Target: an N-acetyltransferase from Gammaproteobacteria.

Target sequence: MTDVQHLPDEHRFVILHEGHEALLTYRLFKNGAQNAIDFNSTFVPPEFRGNGFAEKLVRAGIKWAKEQGYELHASCWYAAKFIR

Starting nanobody, numbered sequentially along the chain: QVQLQESGGGLVQAGGSLRLSCAGSGRFDDSYILAWFRQAPGKEREFVSSILLRHGIPVYRDSVKGRFTIARDNAANAVYLQMNSLKPEDTAVYYCAARDRARFEYYWGQGTQVTVSS

Backbone model:
């Protein structure tokens, strides 16, 4: 199974695949009175590129962040493409 | 560096069970992934199962799902692989491997032979 797992204690979404991790890392912060999230790193091991893992991770992260009501930010170039 | 010691391999008839154990020479902190890989003669080493130690999240190769279980042994600084409903196709040298999640490379054990006879 290659479903996205959310590890909130580590501020990460991960796909666990064949002993390795593809991951999307975030940090939570306050922007004034607004709760906000910054998706700040996306990584897919070279051996597992082409499986759509980065897209799955970012889509899951954004869906969750919207459900929480977070203001969306992305300092990671890849993740920023999905927020425009 | 943590060193790995495998145990529990052996000869078993098809349909039988074995339990492999992997013990570390030092404590695994929760940032580690423990994994089992195997290599049959003439084949490349292949992934069998892994566990994220912090969360207890297991991953299995499709061909072993429902038959094998990986878990942390709370009483020891160890991880085990329970192998049920063994098939001749499971015959291989089984390697324990560990990786700090901040690093890409695995540390490898020496391997333990599992032989499943028909």
């Amino acid at each position: 199974m290659t479903d996205v797992q959310h590890l909130p204690d580590e501020h990460r979404f991960v796909i666990l695949h064949e002993g390795h991790e593809a991951l999307l890392t975030y940090r939570l912060f306050k922007n004034g009175a607004q709760n906000a999230i910054d998706f700040n790193s996306t990584f897919v091991p070279p051996e597992f590129r082409g499986n759509g893992f980065a897209e799955k991770l970012v889509r899951a992260g954004i869906k969750w962040a919207k459900e929480q009501g977070y203001e969306l930010h992305a300092s990671c170039w890849y993740a920023a493409k999905f927020i425009r | 560096q943590v060193q790995l010691q495998e145990s529990g391999g052996g000869l078993v008839q098809a349909g039988g069970s074995l339990r492999l154990s992997c013990a570390g020479s030092g404590r695994f902190d929760d940032s580690y992934i423990l994994a089992w890989f195997r290599q049959a003669p003439g084949k490349e080493r292949e992934f069998v199962s892994s566990i994220l130690l912090r969360h207890g999240i297991p991953v299995y190769r499709d061909s072993v799902k429902g038959r094998f279980t990986i878990a942390r042994d709370n009483a020891a600084n160890a991880v085990y692989l329970q192998m049920n409903s063994l098939k001749p196709e499971d015959t291989a040298v089984y390697y324990c491997a560990a990786r700090d999640r901040a690093r890409f490379e695995y540390y490898w054990g020496q391997g333990t032979q599992v032989t499943v006879s028909s």

Every structure and every binding outcome described here is computed from modeled complexes of target and binder; none has been measured.

## Trial 1: S31N and H55Y

The starting design is the first parent sequence. S31 lies in the binder's CDR1 and H55 in its CDR2. If S31 becomes the larger, still polar N, and H55 becomes the aromatic, hydroxyl-bearing Y, does the mutant gain anything?

Prediction: the mutant is expected to bind about as well as the parent sequence, which stays in place. H55 packs against the target's L7, D9 and E10 and hydrogen-bonds to D9. Y55 keeps all of that and adds a hydrogen bond to E10. N31, like S31 before it, has no steady contact with the target. Nearby, I33 picks up packing on G19 while F47 loses it. The extra hydrogen bond probably counts for little here, since the rest of the contact at position 55 is unchanged.

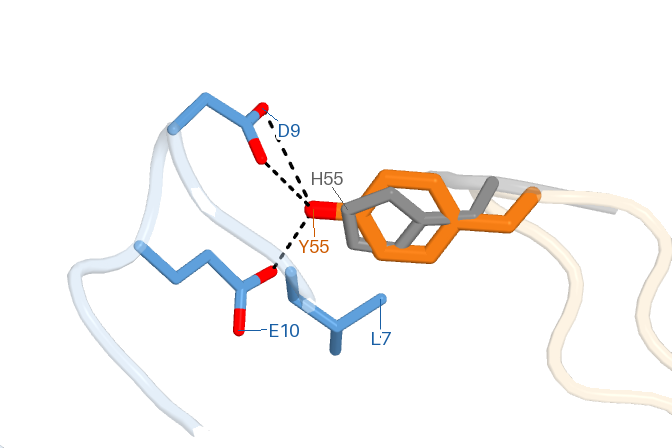
H55Y on the binder, with the old side chain in gray, the new one in orange and the target's L7, D9 and E10 in blue. Each close-up shows one of several predicted models, with close polar atoms joined by dashes; the discussion ignores those that don't recur across predictions.

## Trial 2: L52I and Y106G

L52 is a CDR2 residue and Y106 a CDR3 residue. One change swaps a greasy side chain for another of the same size but different branching; the other removes a large aromatic side chain altogether. How does the mutant fare?

Prediction: predicted binding is weaker, and the parent sequence is kept. I52 still packs on the target's L16, just as L52 does. Y106, however, packs on G19 and its side chain hydrogen-bonds to the backbone of G19, and G106 has no steady contact to replace this. F104 gains packing on the target's F43, evidently without making up the difference. Glycine has no side chain to offer, so the loss at position 106 is the likelier cause, though the two changes are not separated.

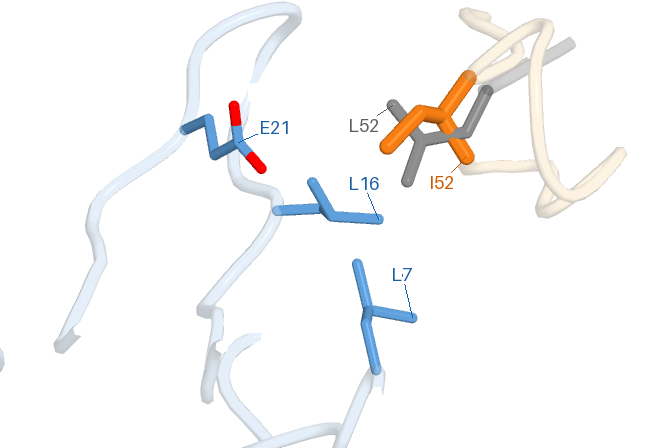
L52I on the binder, with the target's L7, L16 and E21.

## Trial 3: S50Q, R54H and I57L

All three changes fall in CDR2. S50 becomes a longer polar residue, R54 gives up its long, positively charged side chain for histidine, and I57 becomes its isomer leucine. Can the loop absorb all this?

Prediction: the mutant is a far poorer predicted binder, so the parent sequence carries on. The model no longer settles on a reliable placement against the target, which leaves no new contacts to interpret. In the parent sequence, R54 packs on the target's E10 and forms a salt bridge with it, I57 packs on L16, and S50 makes only slight contact with G19. Histidine is shorter than arginine and usually mostly uncharged, so a weakened pairing with E10 may contribute. The share of each change remains unknown.

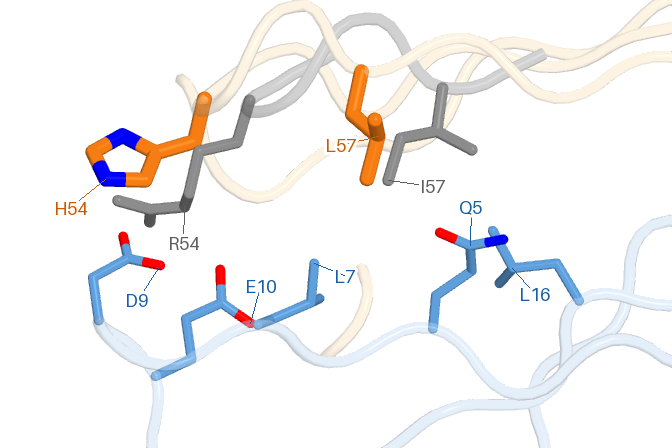
I57L and R54H on the binder, with the target's Q5, L7, D9, E10 and L16.

## Trial 4: V59L, R99L and R101D

V59 is in CDR2; R99 and R101 are in CDR3. The mutant enlarges one greasy side chain, replaces one arginine with a greasy residue and turns the other into an acid. What becomes of binding?

Prediction: much weaker predicted binding, and the parent sequence is retained. Again no trustworthy arrangement of the complex emerges. What is at stake can be read from the parent sequence: R101 forms salt bridges with the target's E10 and E21, R99 packs on H20 and hydrogen-bonds through its side chain to the backbone of G19, and V59 packs on L16. An aspartate facing two glutamates would be expected to repel them, which makes R101D a plausible contributor, but the trial does not isolate it.

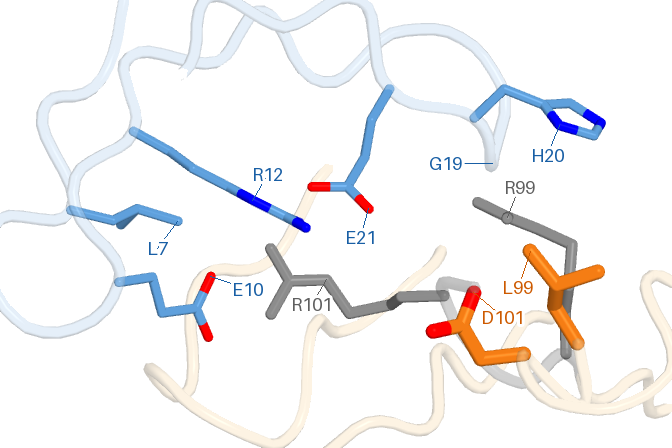
R101D and R99L laid onto the earlier design's pose, with the target's L7, E10, R12, G19, H20 and E21.

## Trial 5: L52M and F104R

Position 52 in CDR2 now receives methionine, which is longer and more flexible than leucine. In CDR3, F104 changes from an aromatic ring to a charged arginine. Does the mutant move ahead or fall behind?

Prediction: neither; it is expected to bind about equally well, and the parent sequence does not change. M52 keeps the packing on the target's L16 and extends it to L7 and E21. F104 packs on H20 and E47, whereas R104 forms a salt bridge with E47 and no longer packs on H20. One reading is that a charge pairing stands in for the lost aromatic contact. Because the changes arrive together, a gain at one position could also be hiding a loss at the other.

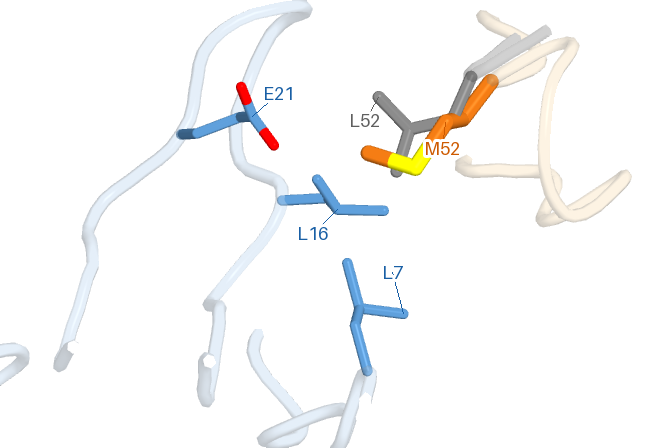
L52M on the binder, with the target's L7, L16 and E21.

## Trial 6: R54K and R99K

Two arginines, R54 in CDR2 and R99 in CDR3, both become lysine. Positive charge is preserved at each position, but the shape of the charged group differs. Is lysine an even trade?

Prediction: the mutant is a better predicted binder and becomes the new parent sequence, carrying K54 and K99. R54 packs on the target's E10 and pairs with it alone, while K54 forms salt bridges with both D9 and E10. At position 99, the side-chain hydrogen bond to the backbone of G19 disappears and packing on H20 remains. Engaging two acids instead of one is a sensible explanation for the gain, although R99K could also have a part in it.

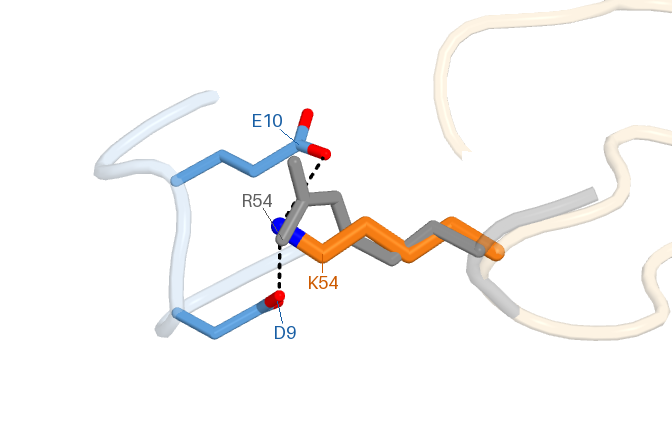
R54K on the binder, with the target's D9 and E10.

## Trial 7: L34V, H55Y and F104L

In CDR1, L34 becomes the slightly smaller V. H55 in CDR2 becomes tyrosine, and F104 in CDR3 loses its aromatic ring to become leucine. Where does this combination land?

Prediction: predicted binding is essentially unchanged, and the parent sequence with K54 and K99 stays. Y55 again keeps the packing on the target's L7, D9 and E10 and hydrogen-bonds to both acids. F104 packs on H20 and E47, but L104 packs on F43 instead. Position 34 has no steady target contact before or after. Around these sites, I33 gains G19, F47 loses it, and Y106 stops packing on H20. Small gains and losses may be balancing out, but the contacts alone cannot show that.

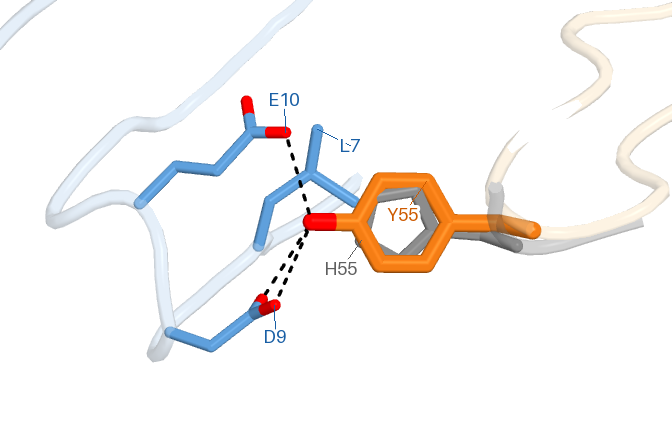
H55Y on the binder, with the target's L7, D9 and E10.

## Trial 8: H55Y

Now the CDR2 change stands alone: histidine to tyrosine at position 55, with nothing else altered. What is it worth by itself?

Prediction: the mutant is expected to be neither a stronger nor a weaker binder, so the parent sequence, with H55, is kept. Y55 packs on the same target residues as H55, namely L7, D9 and E10, and hydrogen-bonds to E10 as well as D9. This is the cleanest view of the change. Both side chains are polar and aromatic, which fits with the site accepting either, and the added hydrogen bond brings no visible advantage on its own.

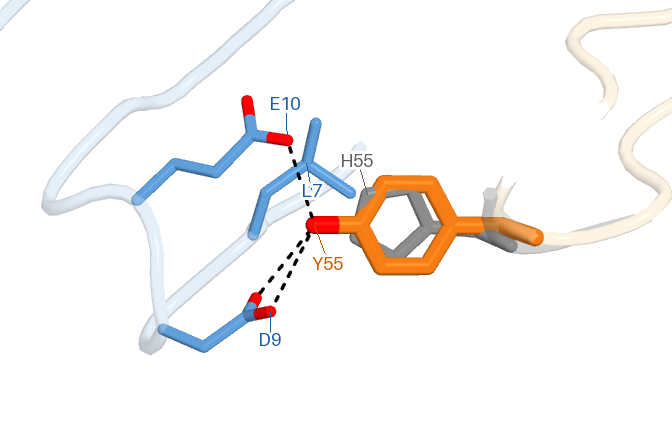
H55Y on the binder, with the target's L7, D9 and E10.

## Trial 9: F28I, H55Y and Y106F

F28 in CDR1 becomes the non-aromatic I, H55 becomes Y, and Y106 in CDR3 becomes F, which amounts to removing a hydroxyl group. Does losing that polar group matter?

Prediction: predicted binding is stronger, and this mutant is the new parent sequence, now with I28, Y55 and F106 alongside K54 and K99. F106 gives up the side-chain hydrogen bond to the backbone of the target's G19 but still packs on G19 and H20. Y55 makes its familiar contacts with L7, D9 and E10. Position 28 has no steady target contact in either form. I33 gains packing on G19 as F47 loses it. Since H55Y alone is neutral in the previous trial, the gain may come from another change or from the combination; the contacts do not say which.

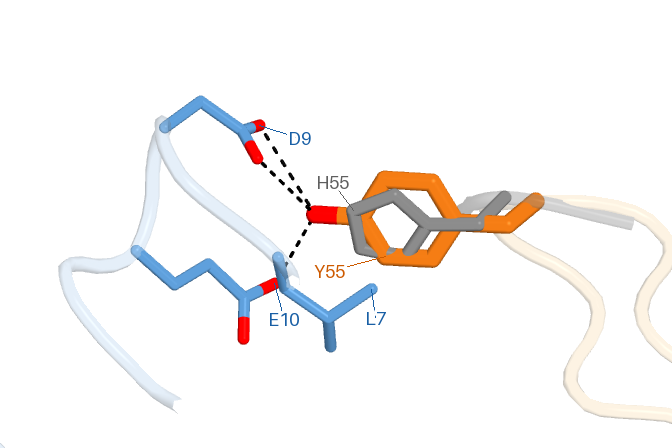
H55Y on the binder, with the target's L7, D9 and E10.

## Trial 10: K99Y and F106H

Both changes are in CDR3. K99 exchanges its positive charge for an aromatic ring with a hydroxyl, while F106 exchanges a greasy ring for a more polar one. Is the loop better off?

Prediction: the mutant is a better predicted binder and takes over as the parent sequence, with Y99 and H106. K99 packs only on the target's H20; Y99 packs on H20 and E21. H106 keeps the packing on H20, drops the packing on G19, and hydrogen-bonds through its side chain to the backbone of G19. F47 regains contact with G19, while I33 loses E21. The broad ring at position 99 probably helps by covering more of the target, but the effect of F106H is not separated from it.

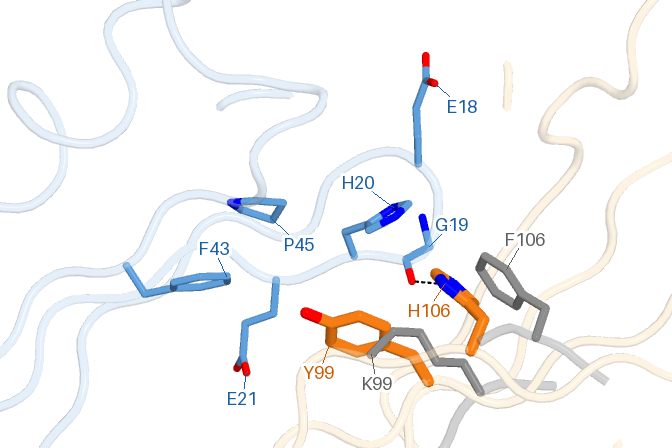
K99Y and F106H on the binder, with the target's E18, G19, H20, E21, F43 and P45.

## Trial 11: S50D and Y99N

S50 in CDR2 gains a negative charge as D, and Y99 in CDR3 shrinks to the small, polar N. Can the interface tolerate both?

Prediction: the mutant is expected to be a far weaker binder, and the parent sequence remains. The model finds no dependable position for it on the target. Before the changes, Y99 packs on the target's H20 and E21, while S50 only grazes G19. Asparagine lacks the aromatic surface that tyrosine offers, so lost packing at position 99 is a reasonable suspect. A new acid near a glutamate-rich surface could hurt too, and the trial cannot tell them apart.

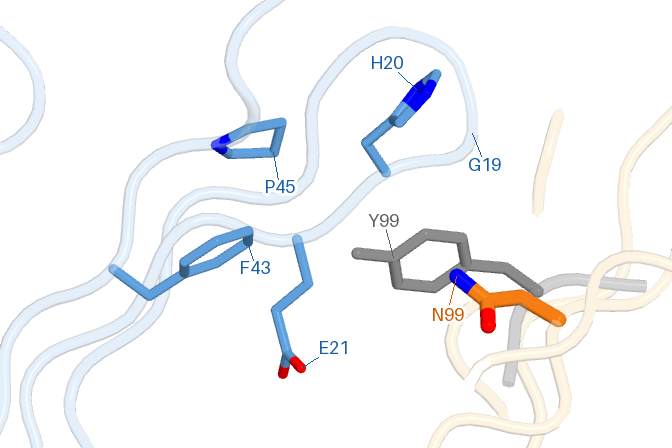
Y99N laid onto the earlier design's pose, with the target's G19, H20, E21, F43 and P45.

## Trial 12: K54V, R101K and H106N

K54 in CDR2 becomes the uncharged, greasy V. In CDR3, R101 becomes lysine, which keeps its charge, and H106 becomes the smaller N. How much survives?

Prediction: very little; predicted binding is much weaker, and the parent sequence is unchanged. No settled complex is obtained. In the parent sequence, K54 forms salt bridges with the target's D9 and E10, R101 pairs with E10 and E21, and H106 contacts G19 and H20. Valine cannot pair with acids, so losing the charge at position 54 likely costs something. How much the other two changes add is not resolved.

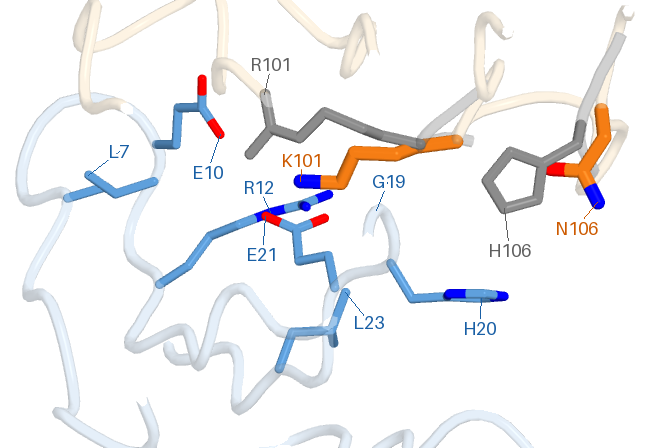
R101K and H106N laid onto the earlier design's pose, with the target's L7, E10, R12, G19, H20, E21 and L23.

## Trial 13: S50H and Y99A

At position 50 in CDR2, serine gives way to the bulkier H. At position 99 in CDR3, tyrosine is cut back to A. Which way does the balance tip?

Prediction: sharply downward. The mutant is a far poorer predicted binder, and the parent sequence is kept. Once more the model gives no reliable placement. Y99 packs on the target's H20 and E21 in the parent sequence, and alanine is too small to offer comparable coverage, which may explain much of the loss. S50 touches G19 only lightly, yet a larger side chain there could also disturb the fit.

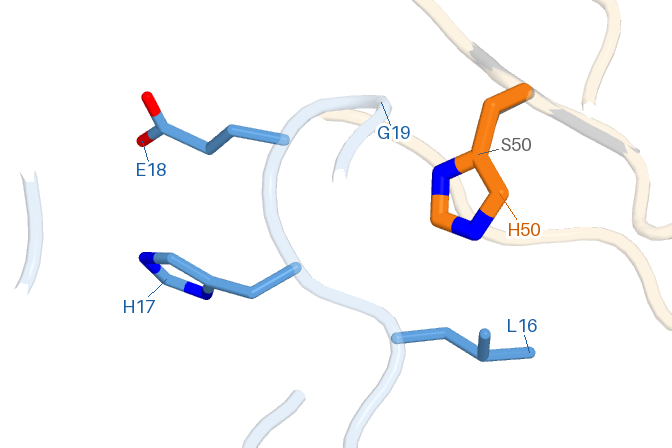
S50H laid onto the earlier design's pose, with the target's L16, H17, E18 and G19.

## Trial 14: S50T, Y99W and R101Q

This mutant keeps an aromatic residue at position 99, but a larger one. S50 becomes the slightly bigger T, and R101 becomes the neutral Q. Is holding on to aromaticity enough?

Prediction: it is not enough in this company; predicted binding is far weaker, and the parent sequence continues. The complex has no well-defined arrangement in the model. R101 forms salt bridges with the target's E10 and E21 in the parent sequence, and glutamine carries no charge with which to replace them. That is the most straightforward explanation, but tryptophan at position 99 and threonine at position 50 are not cleared of blame.

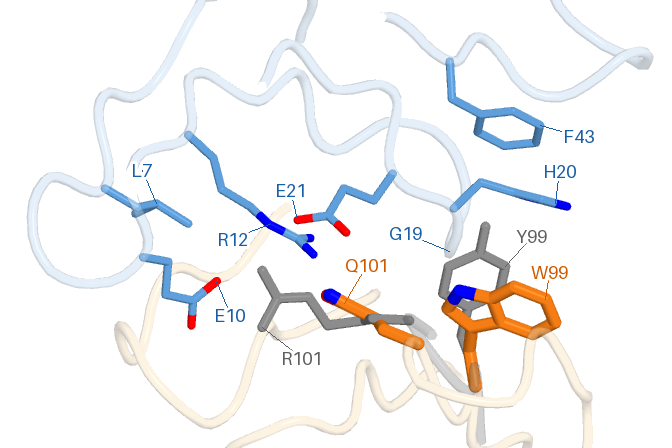
R101Q and Y99W laid onto the earlier design's pose, with the target's L7, E10, R12, G19, H20, E21 and F43.

## Trial 15: I57L, Y99K and F104L

I57 in CDR2 becomes leucine. In CDR3, Y99 returns to the lysine of an earlier parent sequence, and F104 becomes leucine. Does lysine still serve at position 99?

Prediction: the mutant is expected to be a much weaker binder, and the parent sequence holds. L57 keeps its packing on the target's L16 and adds Q5. But K99 replaces Y99's packing on H20 and E21 with a hydrogen bond to H20, and L104 loses the contact that F104 makes with F43. F47 and H106 also lose G19, and H106 loses H20. The loss of two aromatic side chains plausibly loosens this side of the interface, with no single change proven responsible.

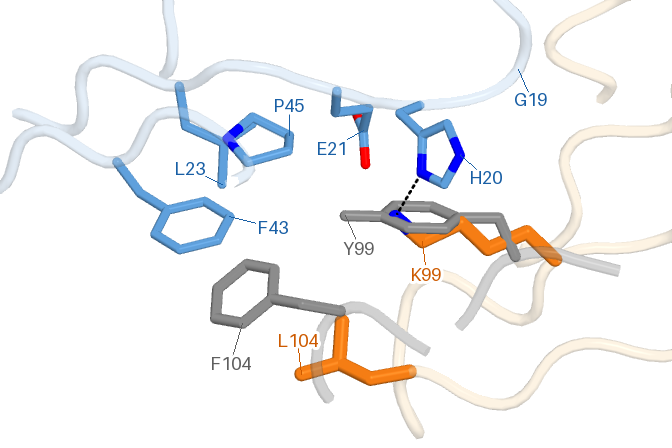
Y99K and F104L on the binder, with the target's G19, H20, E21, L23, F43 and P45.

## Trial 16: H106M

A single change in CDR3: H106, a polar ring, becomes M, a flexible and greasy chain. Is the hydrogen bond worth more than the packing?

Prediction: the mutant is expected to be a stronger binder and becomes the parent sequence, now with M106. H106 packs on the target's H20 and hydrogen-bonds through its side chain to the backbone of G19. M106 gives up that hydrogen bond and packs on both G19 and H20. With nothing else altered, the gain belongs to this change. It suggests that greasy contact serves position 106 better than histidine's polar one.

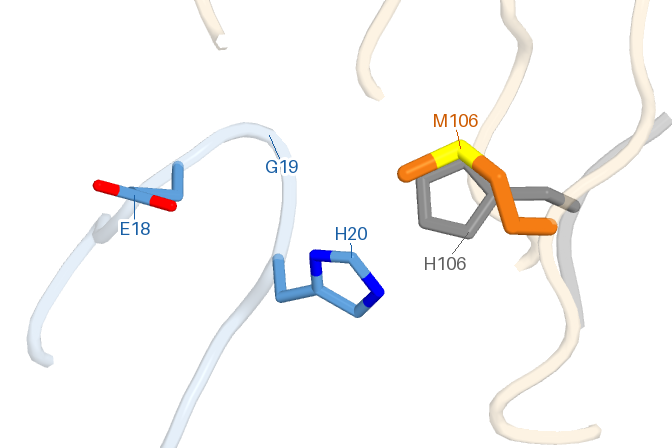
H106M on the binder, with the target's E18, G19 and H20.

## Trial 17: I33L, Y99L and R101M

I33 in CDR1 becomes leucine, while Y99 and R101 in CDR3 become leucine and methionine. The contact surface turns greasier throughout. Does that help as it might elsewhere?

Prediction: no; predicted binding is far weaker, and the parent sequence stays. No dependable complex is modeled. The parent sequence has R101 paired with the target's E10 and E21, Y99 packed on H20 and E21, and I33 packed on G19. Methionine cannot form salt bridges, so two glutamates probably lose their partner. The changes at positions 33 and 99 may add to the damage.

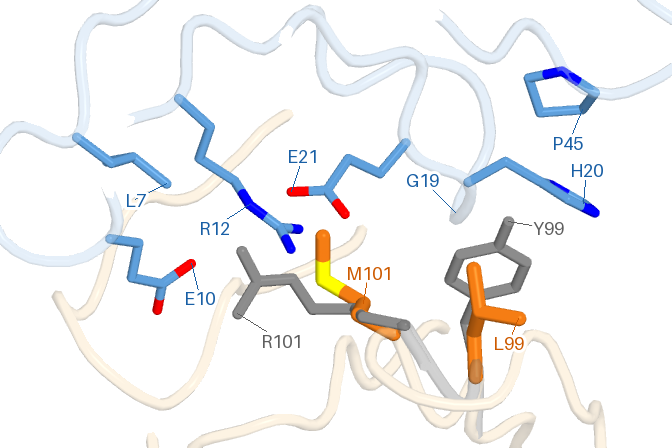
R101M and Y99L laid onto the earlier design's pose, with the target's L7, E10, R12, G19, H20, E21 and P45.

## Trial 18: S31N and Y99K

S31N returns in CDR1, this time with Y99K in CDR3. With fewer changes in play, what does lysine at position 99 do?

Prediction: the mutant is a far poorer predicted binder, and the parent sequence is retained. K99 still packs on the target's H20 but loses E21. F47 loses G19 and F104 loses F43, while I33 gains E21. N31 makes no steady contact, and the same change sits in a neutral mutant in the first trial, so Y99K is the stronger suspect. Lysine has no aromatic ring with which to replace tyrosine's packing.

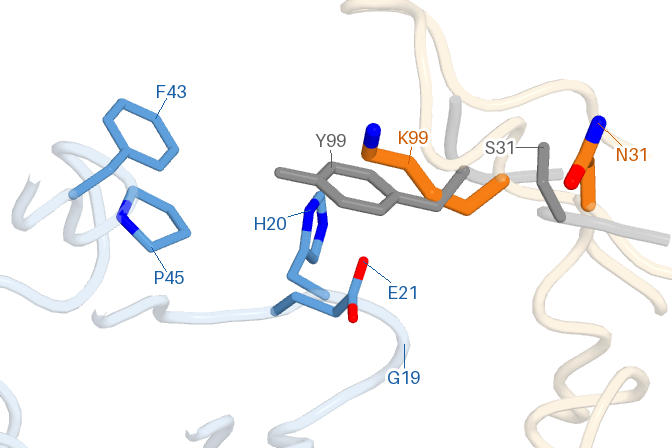
Y99K and S31N on the binder, with the target's G19, H20, E21, F43 and P45.

## Trial 19: Y99P and R101K

Two CDR3 changes: Y99 becomes the rigid, compact P, and R101 becomes lysine, with its positive charge intact. Does keeping the charge rescue the mutant?

Prediction: it does not. Predicted binding is much weaker, and the parent sequence is kept. The model again fails to settle on a placement. Y99 packs on the target's H20 and E21, and R101 pairs with E10 and E21, so both changes strike at residues in close contact. Proline offers less surface than tyrosine and restricts the backbone, which may be harmful here. Whether lysine at position 101 is harmful by itself stays open.

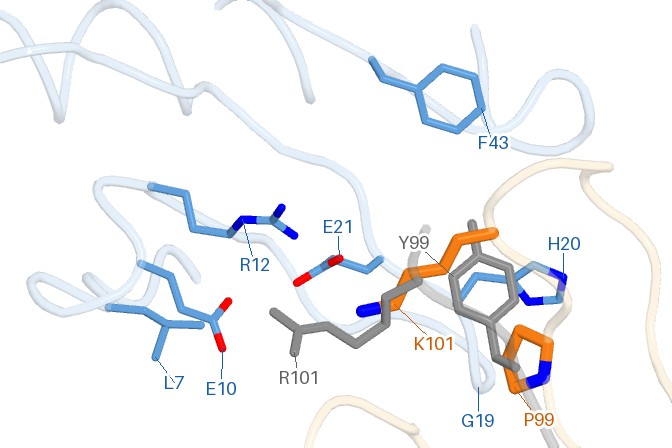
R101K and Y99P laid onto the earlier design's pose, with the target's L7, E10, R12, G19, H20, E21 and F43.

## The best design

The best predicted binder is the mutant from trial 16. It differs from the start by F28I, R54K, H55Y, R99Y and Y106M, and is expected to bind far more strongly than the starting design.

Final sequence: QVQLQESGGGLVQAGGSLRLSCAGSGRIDDSYILAWFRQAPGKEREFVSSILLKYGIPVYRDSVKGRFTIARDNAANAVYLQMNSLKPEDTAVYYCAAYDRARFEMYWGQGTQVTVSS

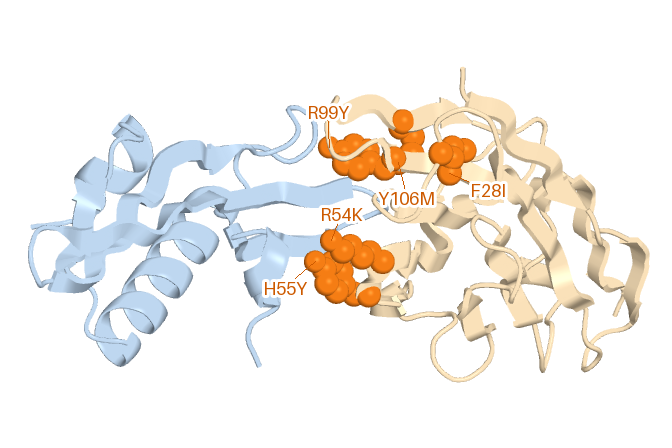
The whole final complex, with the target in pale blue, the binder in pale orange and the side chains that differ from the start as orange spheres.

## What this target wants from a binder

The predictions favor positive charge facing the target's acidic residues. At position 54, lysine pairs with D9 and E10, and the mutants with histidine or valine there do far worse, though always alongside other changes. At position 101, arginine pairs with E10 and E21. Every replacement tried (D, K, Q and M) appears in a mutant that falls far behind, so keeping arginine is the cautious choice. Lysine's failures there come in company, so they do not prove that it is unsuitable.

Position 99 favors a tyrosine that packs on H20 and E21. Lysine is acceptable in an earlier parent sequence but accompanies large losses once tyrosine is in place. Small, greasy or rigid replacements also appear only in much weaker predicted binders. So does tryptophan, but its partners in that mutant leave its own effect unclear.

Position 106 favors a side chain that packs on G19 and H20. Methionine beats histidine in a direct comparison, while glycine and asparagine appear in losing mutants. A hydrogen bond to G19 seems dispensable if good packing takes its place.

Position 55 accepts histidine or tyrosine equally well when changed alone. Positions 52, 57 and 59 supply greasy contact with L16. Methionine at 52 is tolerated in its one trial, whereas leucine at 57 or 59 occurs only in mutants that lose heavily for reasons not isolated. Position 104 is more forgiving: arginine or leucine can appear without a net loss, but leucine also appears in a much weaker mutant when Y99 is replaced as well.

What to avoid, on these predictions, is removing the positive charges at 54 and 101, trimming the side chains at 99 and 106, or altering several contact residues at once. Changes at position 50 deserve caution too: each one tried sits in a mutant with a large loss, though never alone.